User: The target is a bacterial peptidase: MIASFKHKGLRAFYETGNAKGVRPDLSRRIAIILSILDEADSLDDLNRPSFRLHELSGARKGTWAMSVNGPWRITFTHENGKFSVLDLEQYH

The starting nanobody, numbered sequentially, is: EVQLVESGGGLVQPGRSLTLSCAASGFTIKGYEMGWYRQAPGKQRELVAAIVLGYTSYADSVKGRFTISRDNAKNSIYLQMNSLRPEDTALYYCAATNPMTEVSYWGQGTQVTVSS

Computed backbone of the complex, before any changes:
Amino acid sequence: MIASFKHKGLRAFYETGNAKGVRPDLSRRIAIILSILDEADSLDDLNRPSFRLHELSGARKGTWAMSVNGPWRITFTHENGKFSVLDLEQYH
Amino acid sequence: EVQLVESGGGLVQPGRSLTLSCAASGFTIKGYEMGWYRQAPGKQRELVAAIVLGYTSYADSVKGRFTISRDNAKNSIYLQMNSLRPEDTALYYCAATNPMTEVSYWGQGTQVTVSS
Repeated sequence: MIASFKHKGLRAFYETGNAKGVRPDLSRRIAIILSILDEADSLDDLNRPSFRLHELSGARKGTWAMSVNGPWRITFTHENGKFSVLDLEQYH
Repeated sequence: EVQLVESGGGLVQPGRSLTLSCAASGFTIKGYEMGWYRQAPGKQRELVAAIVLGYTSYADSVKGRFTISRDNAKNSIYLQMNSLRPEDTALYYCAATNPMTEVSYWGQGTQVTVSS
């Protein structure tokens, strides 16, 4: 279940389908990932190799990342079946 | 039991419009990738339009003429077909794909015939 967004483009895409705030080449993969997060209850529901799900370290401990495509990832926090503070980042 | 039931097909003249409906039961469409496919005699089945959440995509041959939409409250998807051409003649299928398992469910299809 998705509870909140940091990234306004992701929020608009999730709520209305308006993809103007996300890259066109990522739109379908982002939609699939958002649909999975919407129905998921736990991190175990995200257990796919291509997602490369992992917890970030250091100052970002408590934040999880999953791969979208190439250097792009979606990050979030998770508590009690809720995915929060969803962001879309270019990882380097 | 999972079921997809298409309706709204028929015989129409070129340039006219039709709306196809697909009602789902046995599951909630919200989390699924939903799509319309078509198959003309002697041809392979092809994707016409797809929707996941609010994101839509279309085959080049129908872009600008067809619109897919979803109504989660009615657990249904629709295909608005405008400016129909004889080459749109086909059996139109509704399909649902679970994005986690990639398992697909298919309807039985509704015939669309565009003829002068």

All structures and effects on binding here are computed predictions, not measurements.

Binder E33 forms a salt bridge with target R28, and binder Y55 rests on target F13, S27, R28 and A31. Should I expect E33W+Y55T to boost binding?

Reply: No, expect a decline. The mutant has no reliable pose; losing the charge pair, the ring at 55 or both may be responsible.

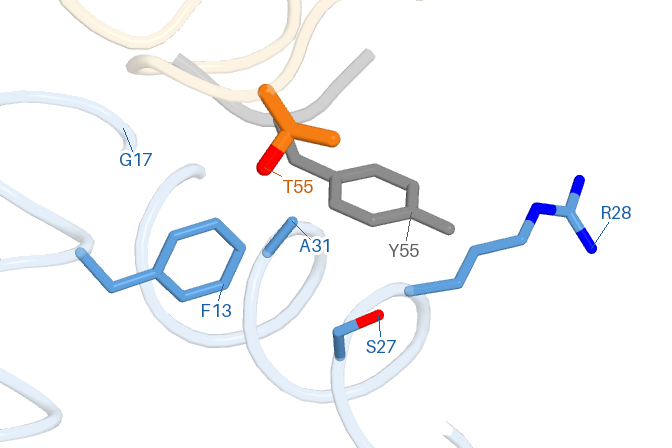
Y55T near target F13, S27, R28 and A31, with the old side chain gray, the new orange and the target blue. Each close-up shows one of several predicted models, with close polar atoms joined by dashes; the text goes by what most predictions agree on, which may be fewer bonds.

User: Binder M100 touches target I36, and its backbone hydrogen-bonds to R48. If I also shorten the acid facing target R28, is binding gained or reduced with E33D+M100I?

Reply: Reduced, in the prediction. The binder's placement is uncertain, though aspartate may be too short to reach R28.

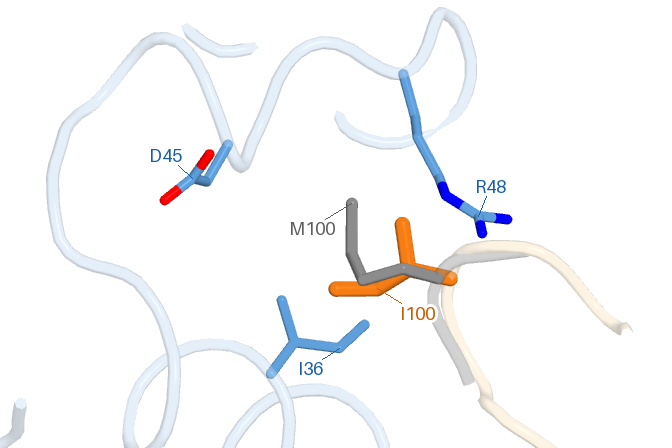
M100I, overlaid on the starting pose, near target I36, D45 and R48.

User: Binder G54 grazes target G17, and binder N98 has no steady contact. Does G54H+N98R bind more poorly, as my colleague thinks?

Reply: No, it is predicted to bind more strongly and becomes the template. H54 lies against target T16 and G17, plausibly adding useful surface. R98 sits near the like charge of target R48, which doesn't explain a gain.

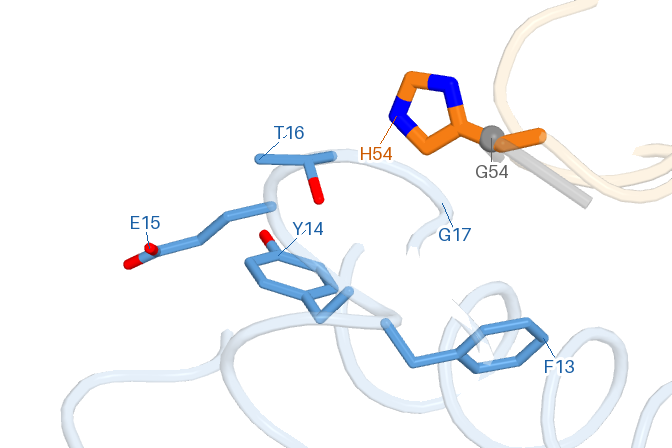
G54H beside target E15, T16 and G17.

User: In CDR2, V52 touches target A31 and I32, and L53 touches target Y14, A31 and L34. Does V52Y+L53V push affinity up or down?

Reply: Predicted affinity falls steeply. No dependable pose emerges; tyrosine may crowd the target helix, while valine offers less hydrophobic reach.

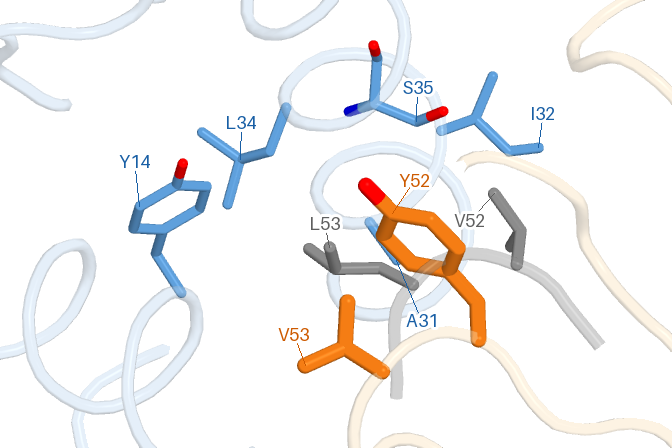
V52Y+L53V by target Y14, A31, I32 and L34.

User: Binder Y55 now meets target S27 and R28, and M100 meets target R29, I32 and F51. Would Y55W+M100S disrupt binding?

Reply: No, it enhances modelled binding and is carried forward. W55 covers target F13, S27, R28 and A31 and hydrogen-bonds to S27. S100 touches target I36, and binder E102 gains a salt bridge to target R48. The broader ring may help, but neither substitution is isolated.

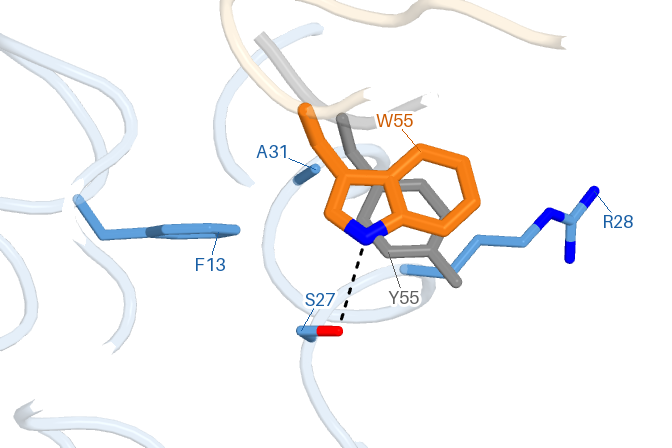
Y55W against target F13, S27, R28 and A31.

User: With W55 on that patch and V52 on target A31, is complex formation favoured or disfavoured by V52M+W55F?

Reply: Strongly disfavoured, by the prediction, with no trustworthy pose. Position 52 may again lack room, and phenylalanine cannot donate tryptophan's hydrogen bond.

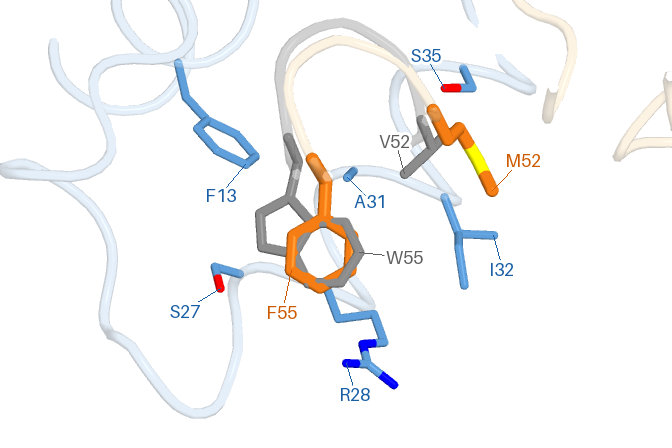
V52M+W55F near target F13, S27, A31 and I32.

User: Binder H54 touches target T16 and G17 and hydrogen-bonds to E15's backbone. Binder P99 touches target I32 and I36, with a backbone hydrogen bond to R48. Should I expect H54G+P99V to boost binding?

Reply: No, a decline is expected. G54 only brushes the target, and V99 keeps the packing without the bond to R48. Either loss could matter.

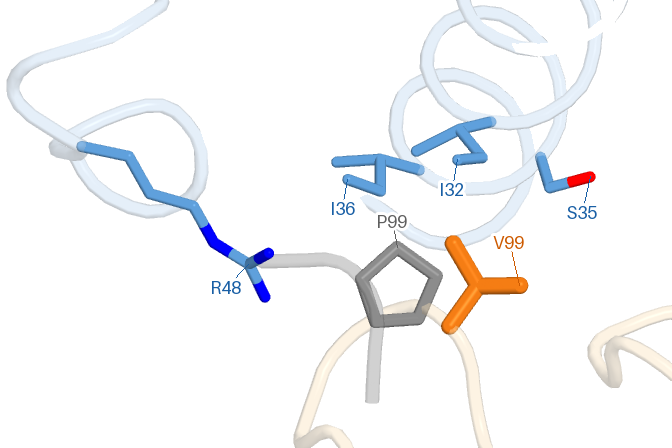
P99V beside target I32, I36 and R48.

User: Binder W55 hydrogen-bonds to target S27, and E102 pairs with target R48. Is binding gained or reduced with W55Y+E102G?

Reply: Neither; predicted binding is about the same, so the template stays. Y55 covers the same patch without the hydrogen bond, and G102 hardly reaches R48, suggesting neither polar link is essential.

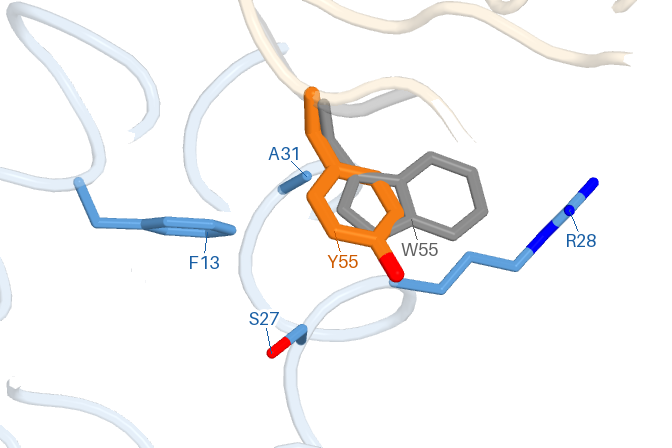
W55Y against target F13, S27, R28 and A31.

User: H54Y+E102W replaces the binder's partners for target E15 to G17 and R48. Is my colleague right that it binds more poorly?

Reply: Yes, predicted binding is far poorer. Y54 touches E15, T16 and G17 but lacks the backbone hydrogen bond, and W102 finds no steady partner. Since E102 looked dispensable, the lost bond or the added bulk may be responsible.

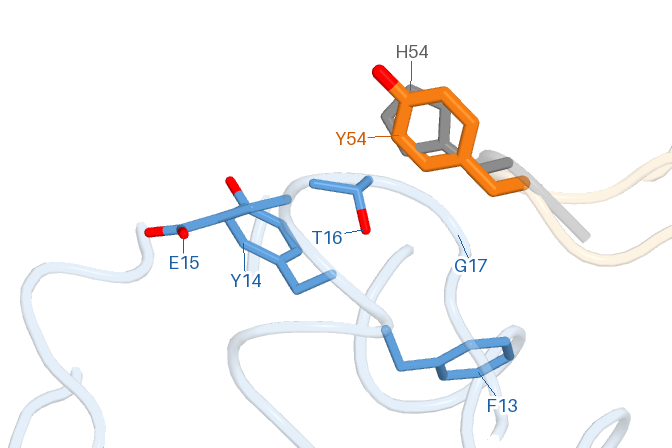
H54Y beside target E15, T16 and G17.

User: Binder E33 and E102 pair with target R28 and R48, respectively. In your opinion, does E33R+E102S push affinity up or down?

Reply: Far down, as computed. The pose is unreliable, but R33 would probably repel R28 where glutamate attracted it.

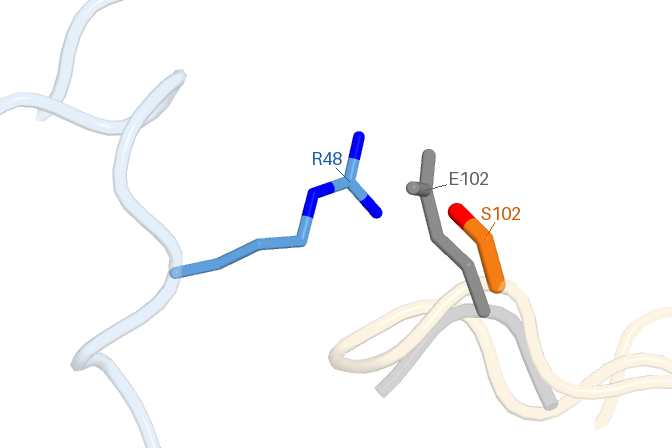
E102S, overlaid on the template's pose, near target R48.

User: Binder G31's backbone hydrogen-bonds to target S35, and S100 touches target I36. Would G31D+S100I disrupt binding?

Reply: No, predicted binding improves, making this the template. I100 reaches target I36, A40 and D45, plausibly burying more nonpolar surface. D31 lies against target D38 and E39 despite their like charge, which a new salt bridge from binder R98 to E39 may offset.

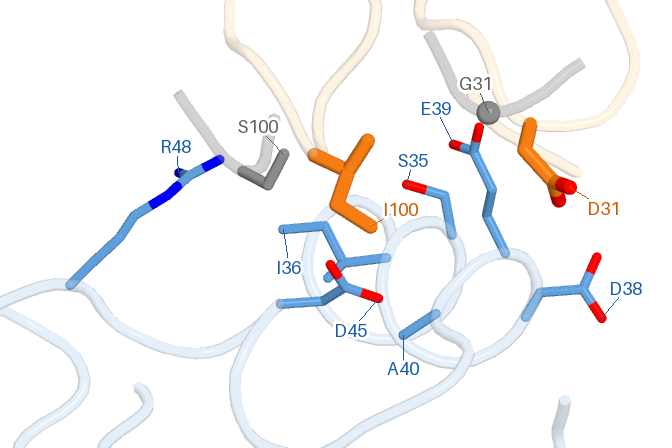
G31D+S100I near target I36, D38, E39, A40 and D45.

User: With D31 beside those acids and W55 over target F13, S27, R28 and A31, is complex formation favoured or disfavoured by D31G+W55V?

Reply: Disfavoured, in the model. G31 only skims target S35, V55 loses A31 and the bond to S27, and binder K30 loses a salt bridge to target D38. Either substitution could be costly.

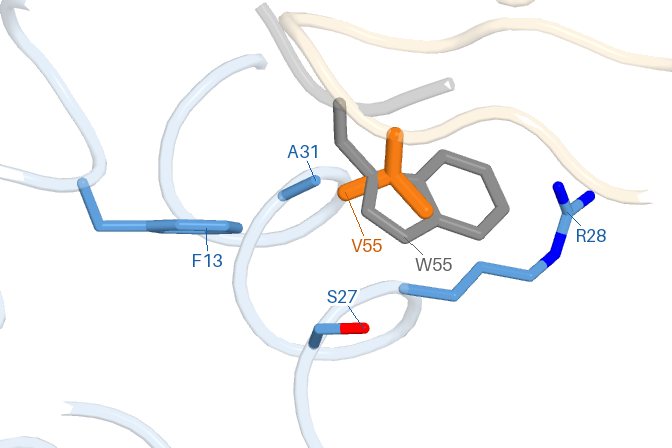
W55V by target F13, S27, R28 and A31.

User: Binder K30 pairs with target D38, and P99 contacts target I32, I36 and R48. Should I expect K30R+P99V to boost binding?

Reply: No, expect a large decline. Both new residues keep those partners, although binder D31 and E33 lose packing on target D38 and I32. The contacts hardly explain such a drop; proline's rigidity may matter.

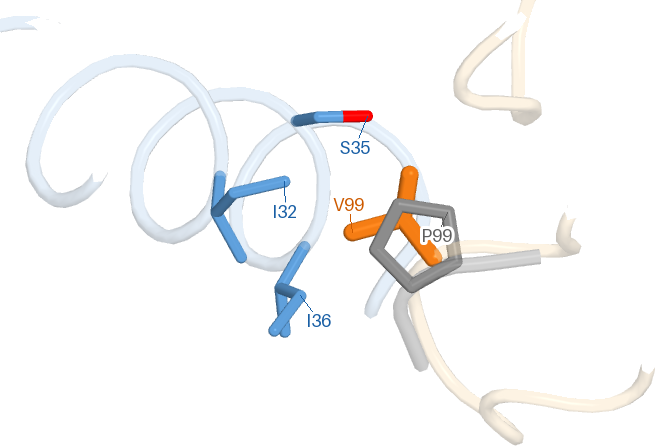
P99V beside target I32, S35 and I36.

User: Binder H54 bonds to target E15's backbone, and R98 pairs with target E39. Is binding gained or reduced with H54I+R98E?

Reply: Greatly reduced, by prediction, with no settled pose. Isoleucine's side chain cannot hydrogen-bond, and E98 would probably repel E39.

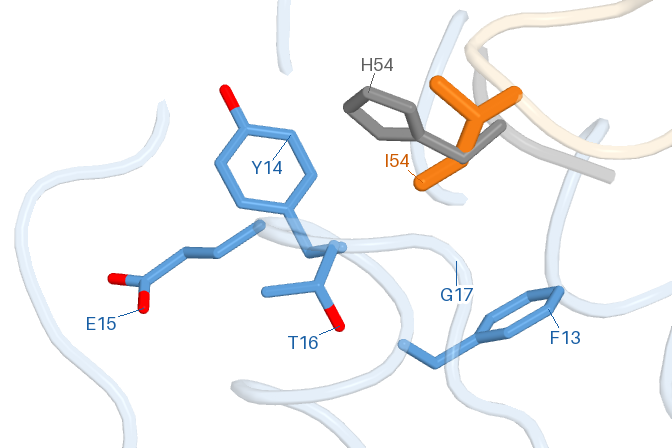
H54I near target E15, T16 and G17.

User: Binder D31 adjoins target D38 and E39, and H54 lines target E15 to G17. My colleague thinks D31K+H54S binds more poorly. Is that true?

Reply: Yes, modelled binding is much weaker. K31 touches E39 without forming a salt bridge, binder K30 loses its bridge to D38, and S54 keeps only T16. Those losses may outweigh any relief from repulsion.

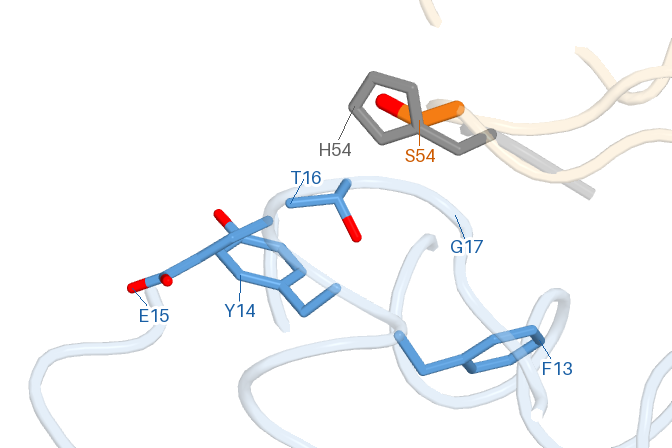
H54S beside target E15, T16 and G17.

User: Binder R98 and E102 pair with target E39 and R48. Does R98K+E102D push affinity up or down?

Reply: Sharply down, in the prediction. K98 keeps its bridge, D102 loses steady contact, and binder I100 leaves target A40. Because losing E102's bridge was tolerated earlier, arginine's shape may matter, but the cause is unclear.

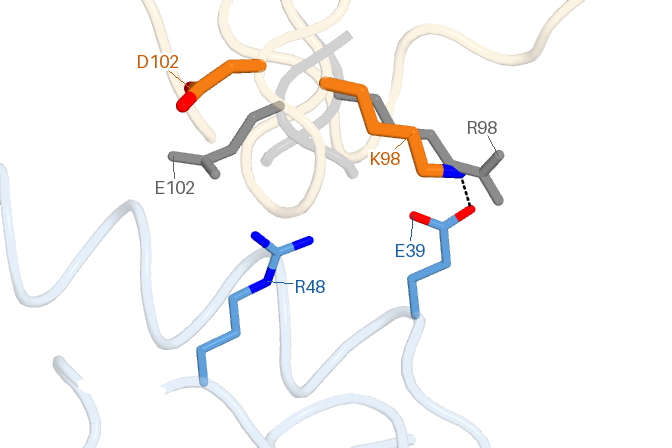
R98K+E102D near target E39 and R48.

User: Binder V52 sits on target A31 and I32, and H54 on target E15 to G17. Would V52Y+H54L disrupt binding?

Reply: Yes, severe disruption is predicted. The mutant cannot be placed reliably; crowding at 52 and a missing hydrogen bond at 54 are plausible causes.

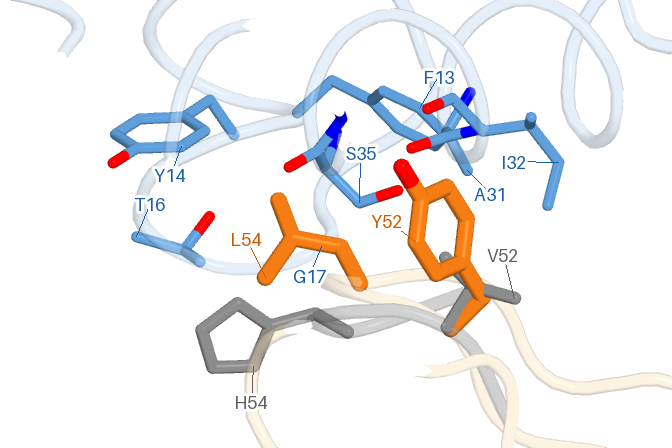
V52Y+H54L, overlaid on the template's pose, near target T16, G17, A31 and I32.

User: Which design is best overall, and what does this target want?

Reply: The best carries G31D+G54H+Y55W+N98R+M100I and is predicted to bind far better than the start, with a confidently modelled interface: EVQLVESGGGLVQPGRSLTLSCAASGFTIKDYEMGWYRQAPGKQRELVAAIVLHWTSYADSVKGRFTISRDNAKNSIYLQMNSLRPEDTALYYCAATRPITEVSYWGQGTQVTVSS

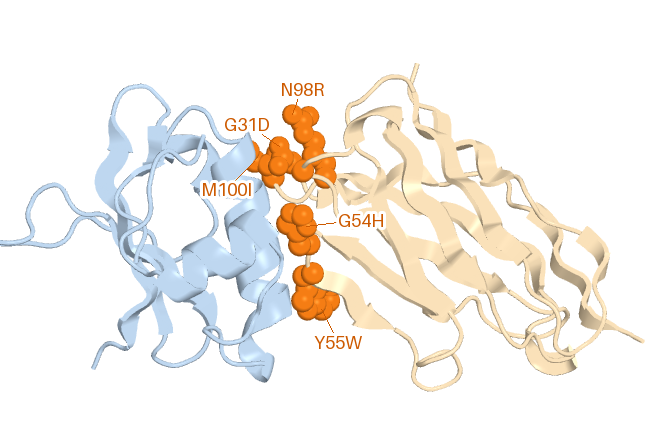
The final complex, with the target pale blue, the binder pale orange and side chains that differ from the start as orange spheres.

The predictions favour a hydrophobic centre on the target helix around A31, I32 and I36: compact V52, L53, rigid P99 and I100 on the binder. Beside it, they favour histidine at binder 54 for target E15 to G17, and tryptophan or tyrosine at 55 for the patch around target F13. Binder K30, E33 and R98 supply opposite charges to target D38, R28 and E39, while E102's bridge to target R48 seems less essential.

Substitutions come in pairs here, so individual roles are inferred. Still, the predictions argue against bulk at binder 52, replacing H54 or P99, small side chains at 55, and charge reversal at 31, 33 or 98.